User: My target is a chemotaxis phosphatase CheX-like domain-containing protein from Campylobacter: MFRAVEDSIKHFFEEILKGKLTQREHIEGELYGAAIMLKSEIEGEFNFYLFFSKEVFEHFRLVFLQNVTFHEGDFCDLAKECANEIIGYAKMKLNEKGGDYVLGIPEYLGRVDFENFKLDRALTFDLNGALLRVGYKKI

The starting design is a 68-residue minibinder: SNLSPGIKSLLIRILLDQGWDRDAILEELIRIVREQRAEDGEEDEDEEEMVEALRRLVDEVIEEYRRR

The two are predicted to dock like this:
Amino acid sequence: MFRAVEDSIKHFFEEILKGKLTQREHIEGELYGAAIMLKSEIEGEFNFYLFFSKEVFEHFRLVFLQNVTFHEGDFCDLAKECANEIIGYAKMKLNEKGGDYVLGIPEYLGRVDFENFKLDRALTFDLNGALLRVGYKKI
Amino acid sequence: SNLSPGIKSLLIRILLDQGWDRDAILEELIRIVREQRAEDGEEDEDEEEMVEALRRLVDEVIEEYRRR
Repeated sequence: MFRAVEDSIKHFFEEILKGKLTQREHIEGELYGAAIMLKSEIEGEFNFYLFFSKEVFEHFRLVFLQNVTFHEGDFCDLAKECANEIIGYAKMKLNEKGGDYVLGIPEYLGRVDFENFKLDRALTFDLNGALLRVGYKKI
Repeated sequence: SNLSPGIKSLLIRILLDQGWDRDAILEELIRIVREQRAEDGEEDEDEEEMVEALRRLVDEVIEEYRRR
């Protein structure tokens, strides 16, 4: 399950967003969060949490919308859509292999302190110098 | 290689928040999709279908946006 999520993270940031993604151990700075559920009657229920520095959203802007400036009001939609795309792609790949996963509705968490989230598993990435973390808590 | 409908809809909503009109939004979406297809090495043989699909999506998102 989590390998499909890792593969989706790489697909989204390297193939779609044309960035260079490397794994890191620590994350710091201001982060903006989204949560989305991935549910399976067989495997259980997983609360996924995605945390993005604002520089990740700047990378998105530079790739797609060079003629606009993002405001913090845009981060809600950006974070939620990134969560939906990343975990949704992973869900699709898991279900192609016989999984029964159903994707929940993304929720915006606003600006977060990641120390308030105890995740069962997580990975931290550097996207061209911009930090992000993705993980889950099994329910 | 294609952007998901979710990402395209997100881009449209952002441009609406910025005050762009329908025709400007459509032109920008066409430009973005053309650039993505060129970077992926894809031909533009179905460009007319792509433009029409984007037109329908832009109109749908605008309608939903203005109802809310």

How does it sit?

Expert: All structures and outcomes here are computed predictions, with no binding measurements behind them. The binder's first helix lays Ile7, Leu10, Leu11, Ile14 and Leu15 across a hydrophobic patch including target Phe60, Phe64, Leu65 and Leu78, bordered by acidic side chains. From the second helix, Ile32 meets target Phe64, and Asp40 forms a salt bridge with target Lys18.

User: What happens with arginine in place of Leu3 and alanine in place of Leu10?

Expert: Predicted binding is greatly reduced. Leu3 rests on target Phe64, and Leu10 on target Phe60, Asp77, Leu78 and Glu81. The variant has no reliable placement, plausibly because it gives up so much hydrophobic surface.

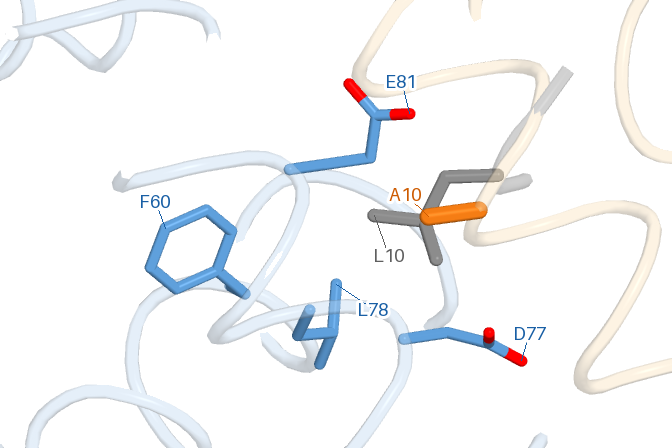
Alanine in place of Leu10, old side chain gray and new orange, with target Phe60, Asp77, Leu78 and Glu81 in blue. The close-ups each come from a single predicted structure, whose polar contacts are dashed; a bond that most other predictions lack is treated as absent in the text.

User: And isoleucine in place of Gln18, with arginine in place of Glu35?

Expert: The calculation strongly disfavors this step. The pose becomes uncertain. Isoleucine cannot reproduce Gln18's hydrogen bond to the target Thr69 backbone, a possible cause, since Glu35 has no stable contact to lose.

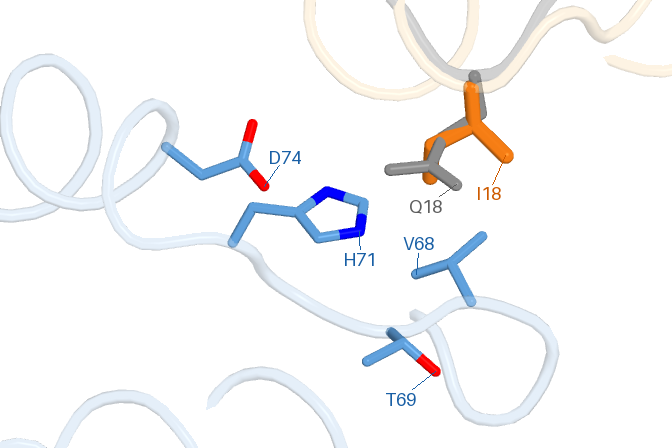
Isoleucine in place of Gln18, overlaid on the earlier pose, with target Val68, Thr69, His71 and Asp74.

User: What about asparagine in place of Asp17 and tyrosine in place of Trp20?

Expert: The predicted effect is positive, and this becomes the parent sequence, the basis for further substitutions. Asp17 sits near the like charges of target Asp74 and Asp77, whereas neutral asparagine hydrogen-bonds to target Asp74. Relieved repulsion may outweigh Tyr20's lighter contact with target Val68.

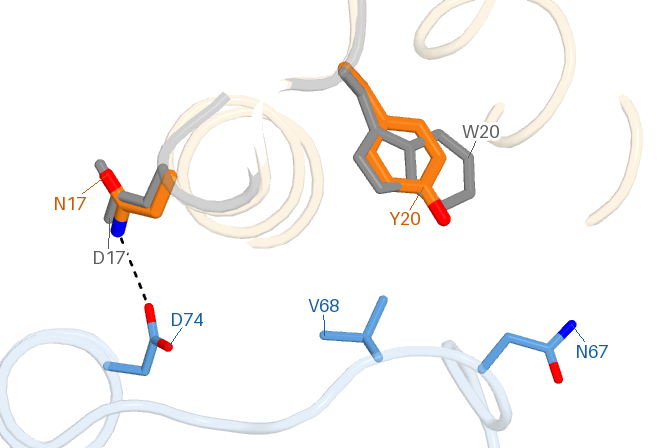
Asparagine in place of Asp17 and tyrosine in place of Trp20, with target Asn67, Val68 and Asp74.

User: Lysine in place of Leu11 and aspartate in place of Glu39?

Expert: This is expected to hurt badly. Leu11 nestles among target Phe60, Phe64 and Leu65, and Glu39 pairs with target Lys18. The variant cannot be placed confidently, probably because burying lysine's charge is costly.

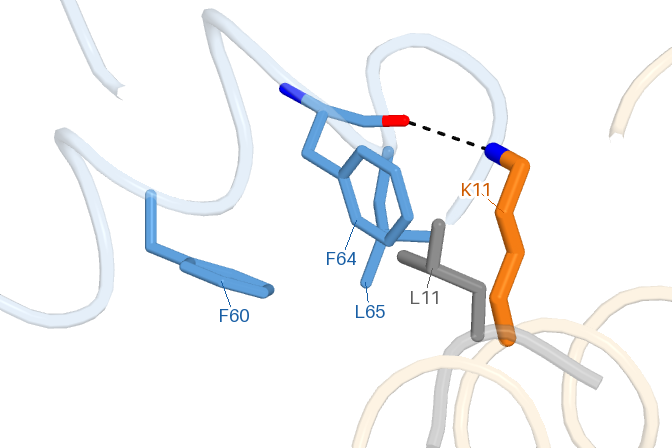
Lysine in place of Leu11, with target Phe60, Phe64 and Leu65.

User: Asparagine in place of Gly6 and serine in place of Asn17?

Expert: Predicted binding is reduced. Position 6 only grazes the target either way, while serine loses the hydrogen bond to target Asp74, perhaps for lack of reach. Leu10 also leaves target Phe60.

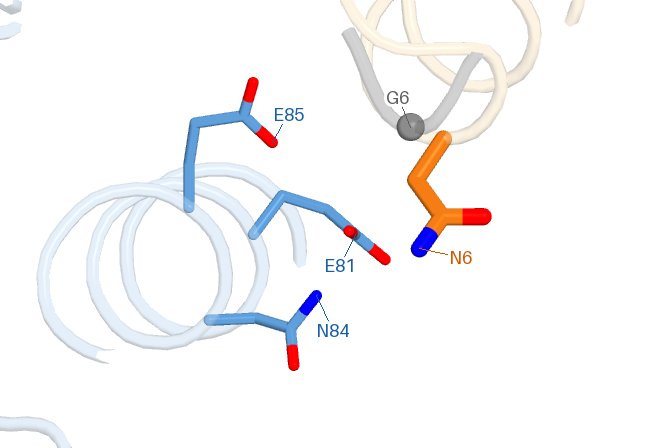
Asparagine in place of Gly6, with target Glu81, Asn84 and Glu85.

User: How do phenylalanine in place of Leu15 and leucine in place of Gln36 fare?

Expert: The predicted effect is negative. The ring keeps target Leu65 and adds target Val68, and position 36 stays peripheral. Binder Arg31, however, loses its hydrogen bond to the target Phe64 backbone, so the added bulk may disturb the fit.

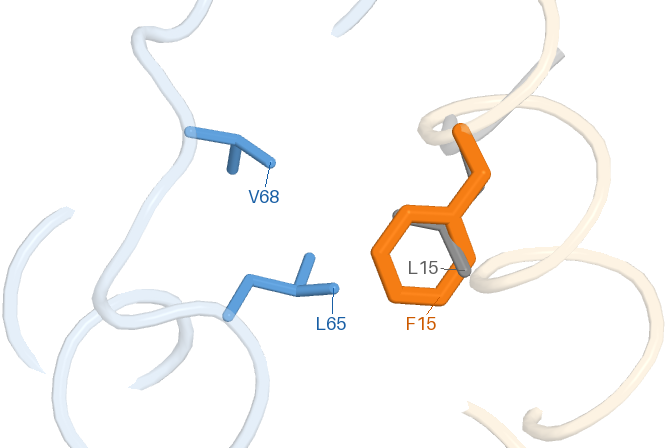
Phenylalanine in place of Leu15, with target Leu65 and Val68.

User: Lysine in place of Arg31 and valine in place of Ile32?

Expert: Predicted binding is essentially unchanged, so the parent sequence stays. Valine still meets target Phe64. Lysine drops the bond to that residue's backbone, suggesting this loss alone does not explain the previous step.

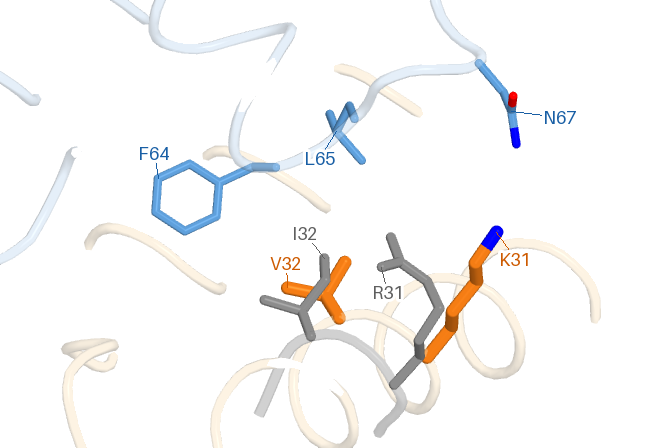
Lysine in place of Arg31 and valine in place of Ile32, with target Phe64, Leu65 and Asn67.

User: Asparagine in place of Leu15 and arginine in place of Gln18?

Expert: The pair is disfavored by the calculation. Asn15 hydrogen-bonds to target Asn67, and Arg18 adds a salt bridge to target Asp74. These gains apparently cannot repay losses that include Leu15's packing against target Leu65 and Asn17's bond to target Asp74.

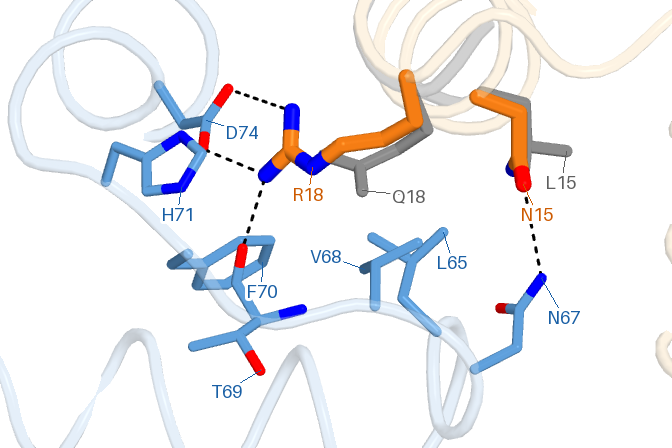
Asparagine in place of Leu15 and arginine in place of Gln18, with target Leu65, Asn67, Thr69 and Asp74.

User: What of histidine in place of both Gln18 and Gln36?

Expert: Predicted binding is improved, giving a new parent sequence. His18 gives up the bond to target Thr69 but lies against target Val68, His71 and Asp74, hydrogen-bonding to that aspartate as binder Asn17 lets go. His36 only brushes the target, so His18 is the likelier contributor, though neither is tested alone.

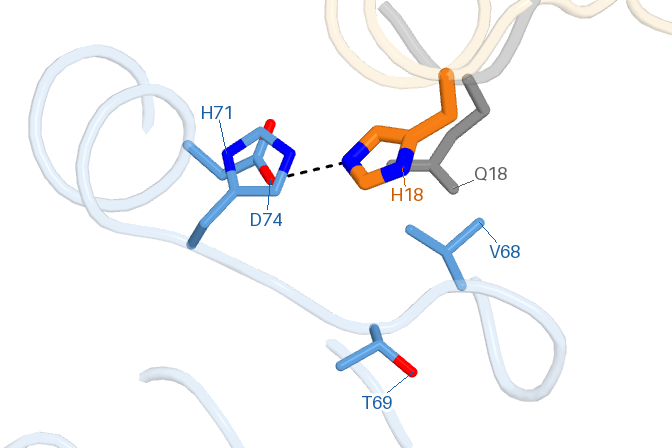
Histidine in place of Gln18, with target Val68, Thr69, His71 and Asp74.

User: Tyrosine in place of Leu11 and valine in place of Ile32?

Expert: The predicted effect is strongly negative. Tyrosine keeps target Leu65 but loses target Phe60 and Phe64, and valine scarcely reaches the latter. Since an earlier step tolerates valine, the bulky, polar-tipped ring is the main suspect.

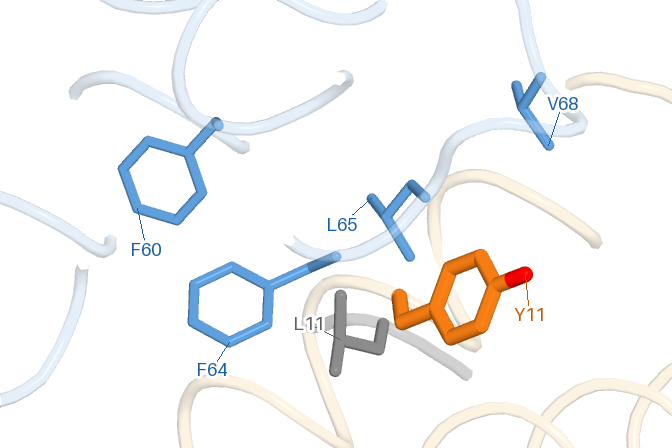
Tyrosine in place of Leu11, with target Phe60, Phe64, Leu65 and Val68.

User: Leucine in place of Ile7 and methionine in place of Leu11?

Expert: These substitutions are expected to help, and both join the parent sequence. Just before this step, Ile7 leans only on target Glu85; leucine also reaches target Phe12 and Phe60. Methionine retains Leu11's partners, and its flexible nonpolar chain may ease the fit.

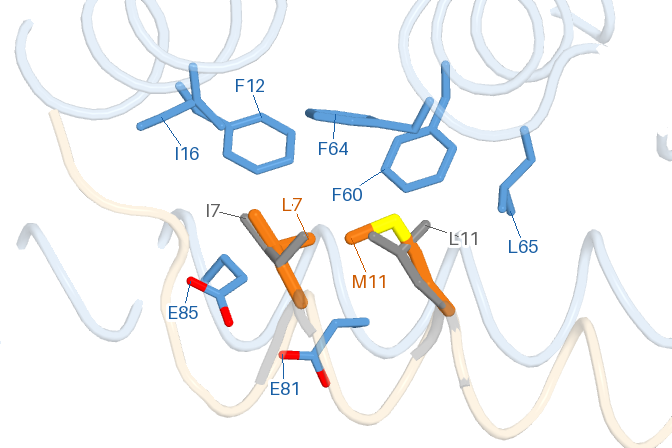
Leucine in place of Ile7 and methionine in place of Leu11, with target Phe12, Phe60, Phe64, Leu65 and Glu85.

User: Valine in place of Ile32 and asparagine in place of Asp40?

Expert: The predicted effect is about neutral, and neither is kept. Valine maintains contact with target Phe64, while a hydrogen bond replaces the salt bridge to target Lys18, apparently serving as well.

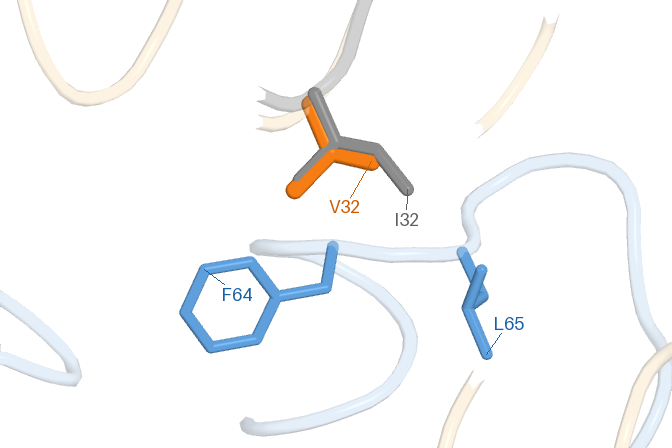
Valine in place of Ile32, with target Phe64 and Leu65.

User: How about leucine in place of Lys8 and alanine in place of Glu39?

Expert: Predicted binding hardly moves, and the parent sequence stands. Neither position engages the target much, before or after, although binder Leu7 trades some packing for a backbone hydrogen bond to target Glu85.

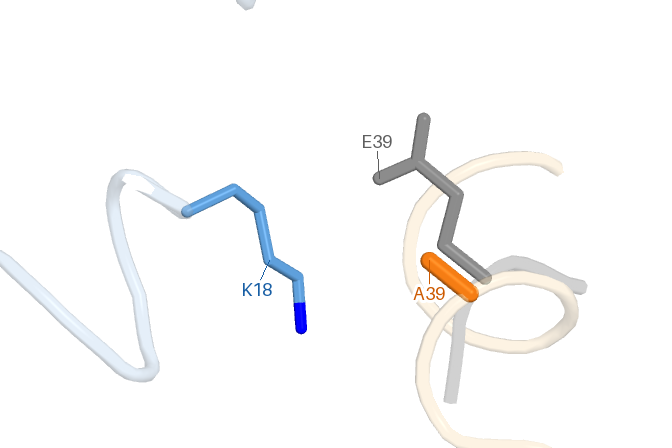
Alanine in place of Glu39, with target Lys18.

User: Asparagine in place of Asp40 and threonine in place of Glu42?

Expert: The calculation shows no clear preference, so nothing carries forward. Asn40 again hydrogen-bonds to target Lys18, suggesting the charge is dispensable. Position 42 has no lasting contact either way.

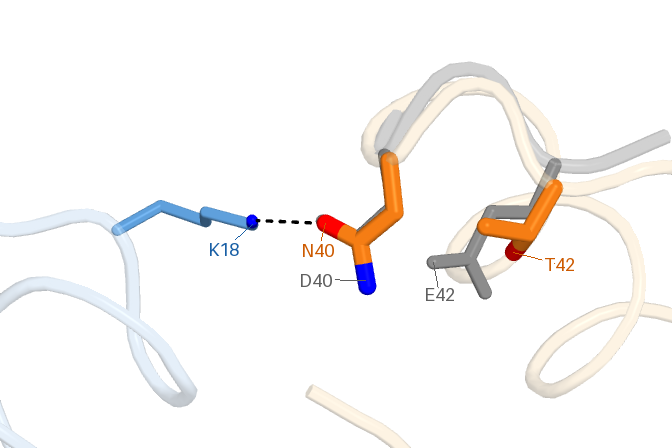
Asparagine in place of Asp40 and threonine in place of Glu42, with target Lys18.

User: Phenylalanine in place of Leu7 and lysine in place of Arg31?

Expert: Predicted binding is sharply reduced. The ring gains target Ile16 and Phe64, but binder Met11 loses target Leu65, and lysine again drops the bond to target Phe64. With lysine tolerated earlier, crowding by the ring seems the likelier cause.

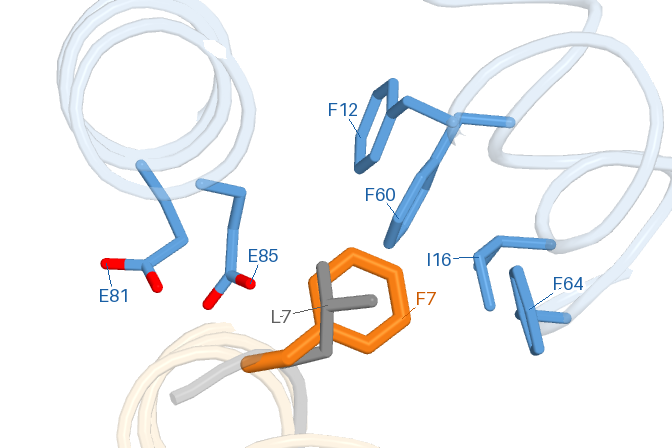
Phenylalanine in place of Leu7, with target Phe12, Ile16, Phe60 and Phe64.

User: Aspartate in place of Asn17 and lysine in place of His36?

Expert: Predicted binding is roughly unchanged, and neither is adopted. Asn17, now barely engaged, becomes an acid near target Asp74 and Asp77. Position 36 exchanges its current contact with target Ile16 for a like charge near target Lys18. The contacts do not explain why this is tolerated.

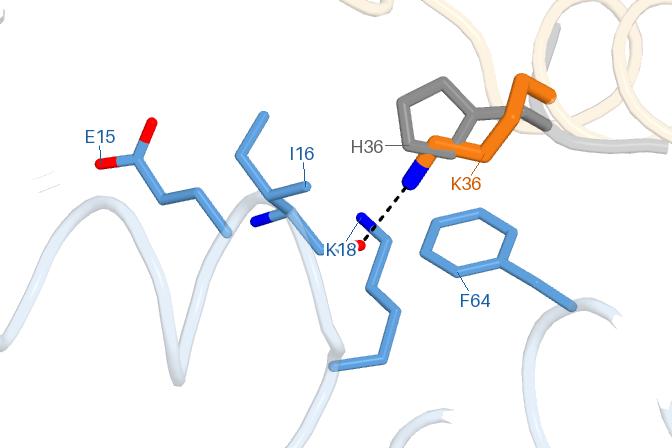
Lysine in place of His36, with target Glu15, Ile16, Lys18 and Phe64.

User: Histidine in place of Gly6 and tyrosine in place of Leu10?

Expert: This step is expected to hurt. His6 gains hydrogen bonds to target Glu81 and Asn84, and Tyr10 keeps leucine's partners. Yet Leu7 loses target Phe12 and Met11 loses target Phe60, suggesting that the larger side chains shift the helix.

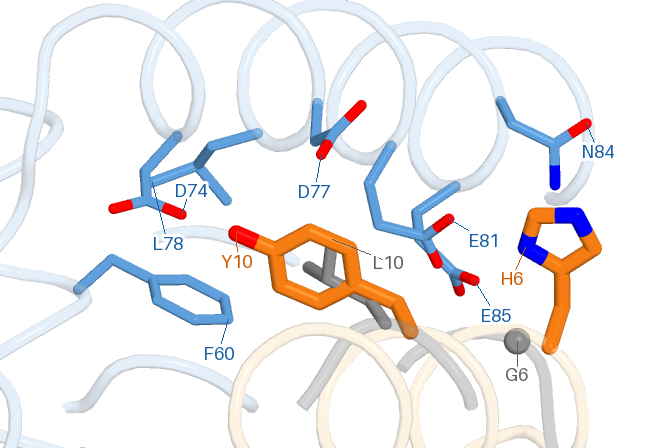
Histidine in place of Gly6 and tyrosine in place of Leu10, with target Phe60, Leu78, Glu81 and Asn84.

User: Which design comes out best, and what does this target want?

Expert: The best carries Leu7, Met11, Asn17, His18, Tyr20 and His36, with a confident modelled interface and predicted binding far better than at the start: SNLSPGLKSLMIRILLNHGYDRDAILEELIRIVREHRAEDGEEDEDEEEMVEALRRLVDEVIEEYRRR

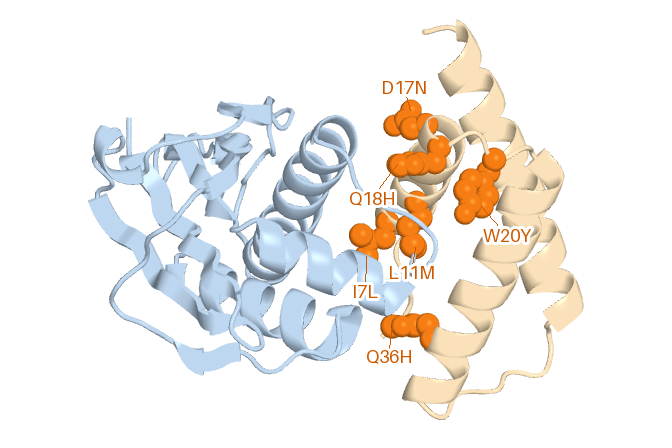
The final complex, target pale blue and binder pale orange, with side chains that differ from the start as orange spheres.

The predictions favor nonpolar, nonaromatic side chains at binder positions 7, 10, 11, 14 and 15, covering the patch around target Phe60, Phe64 and Leu65. Near target Asp74, they favor histidine at binder position 18 and asparagine at 17, though the latter seems to matter less once the histidine is present. The second helix appears more forgiving, accepting valine at 32 and asparagine at 40.

Because the substitutions come in pairs, individual preferences remain inferences. The calculations argue against shrinking Leu10, charging position 11, making position 15 polar, or adding aromatic rings at 7, 10, 11 or 15, even when they bring extra contacts.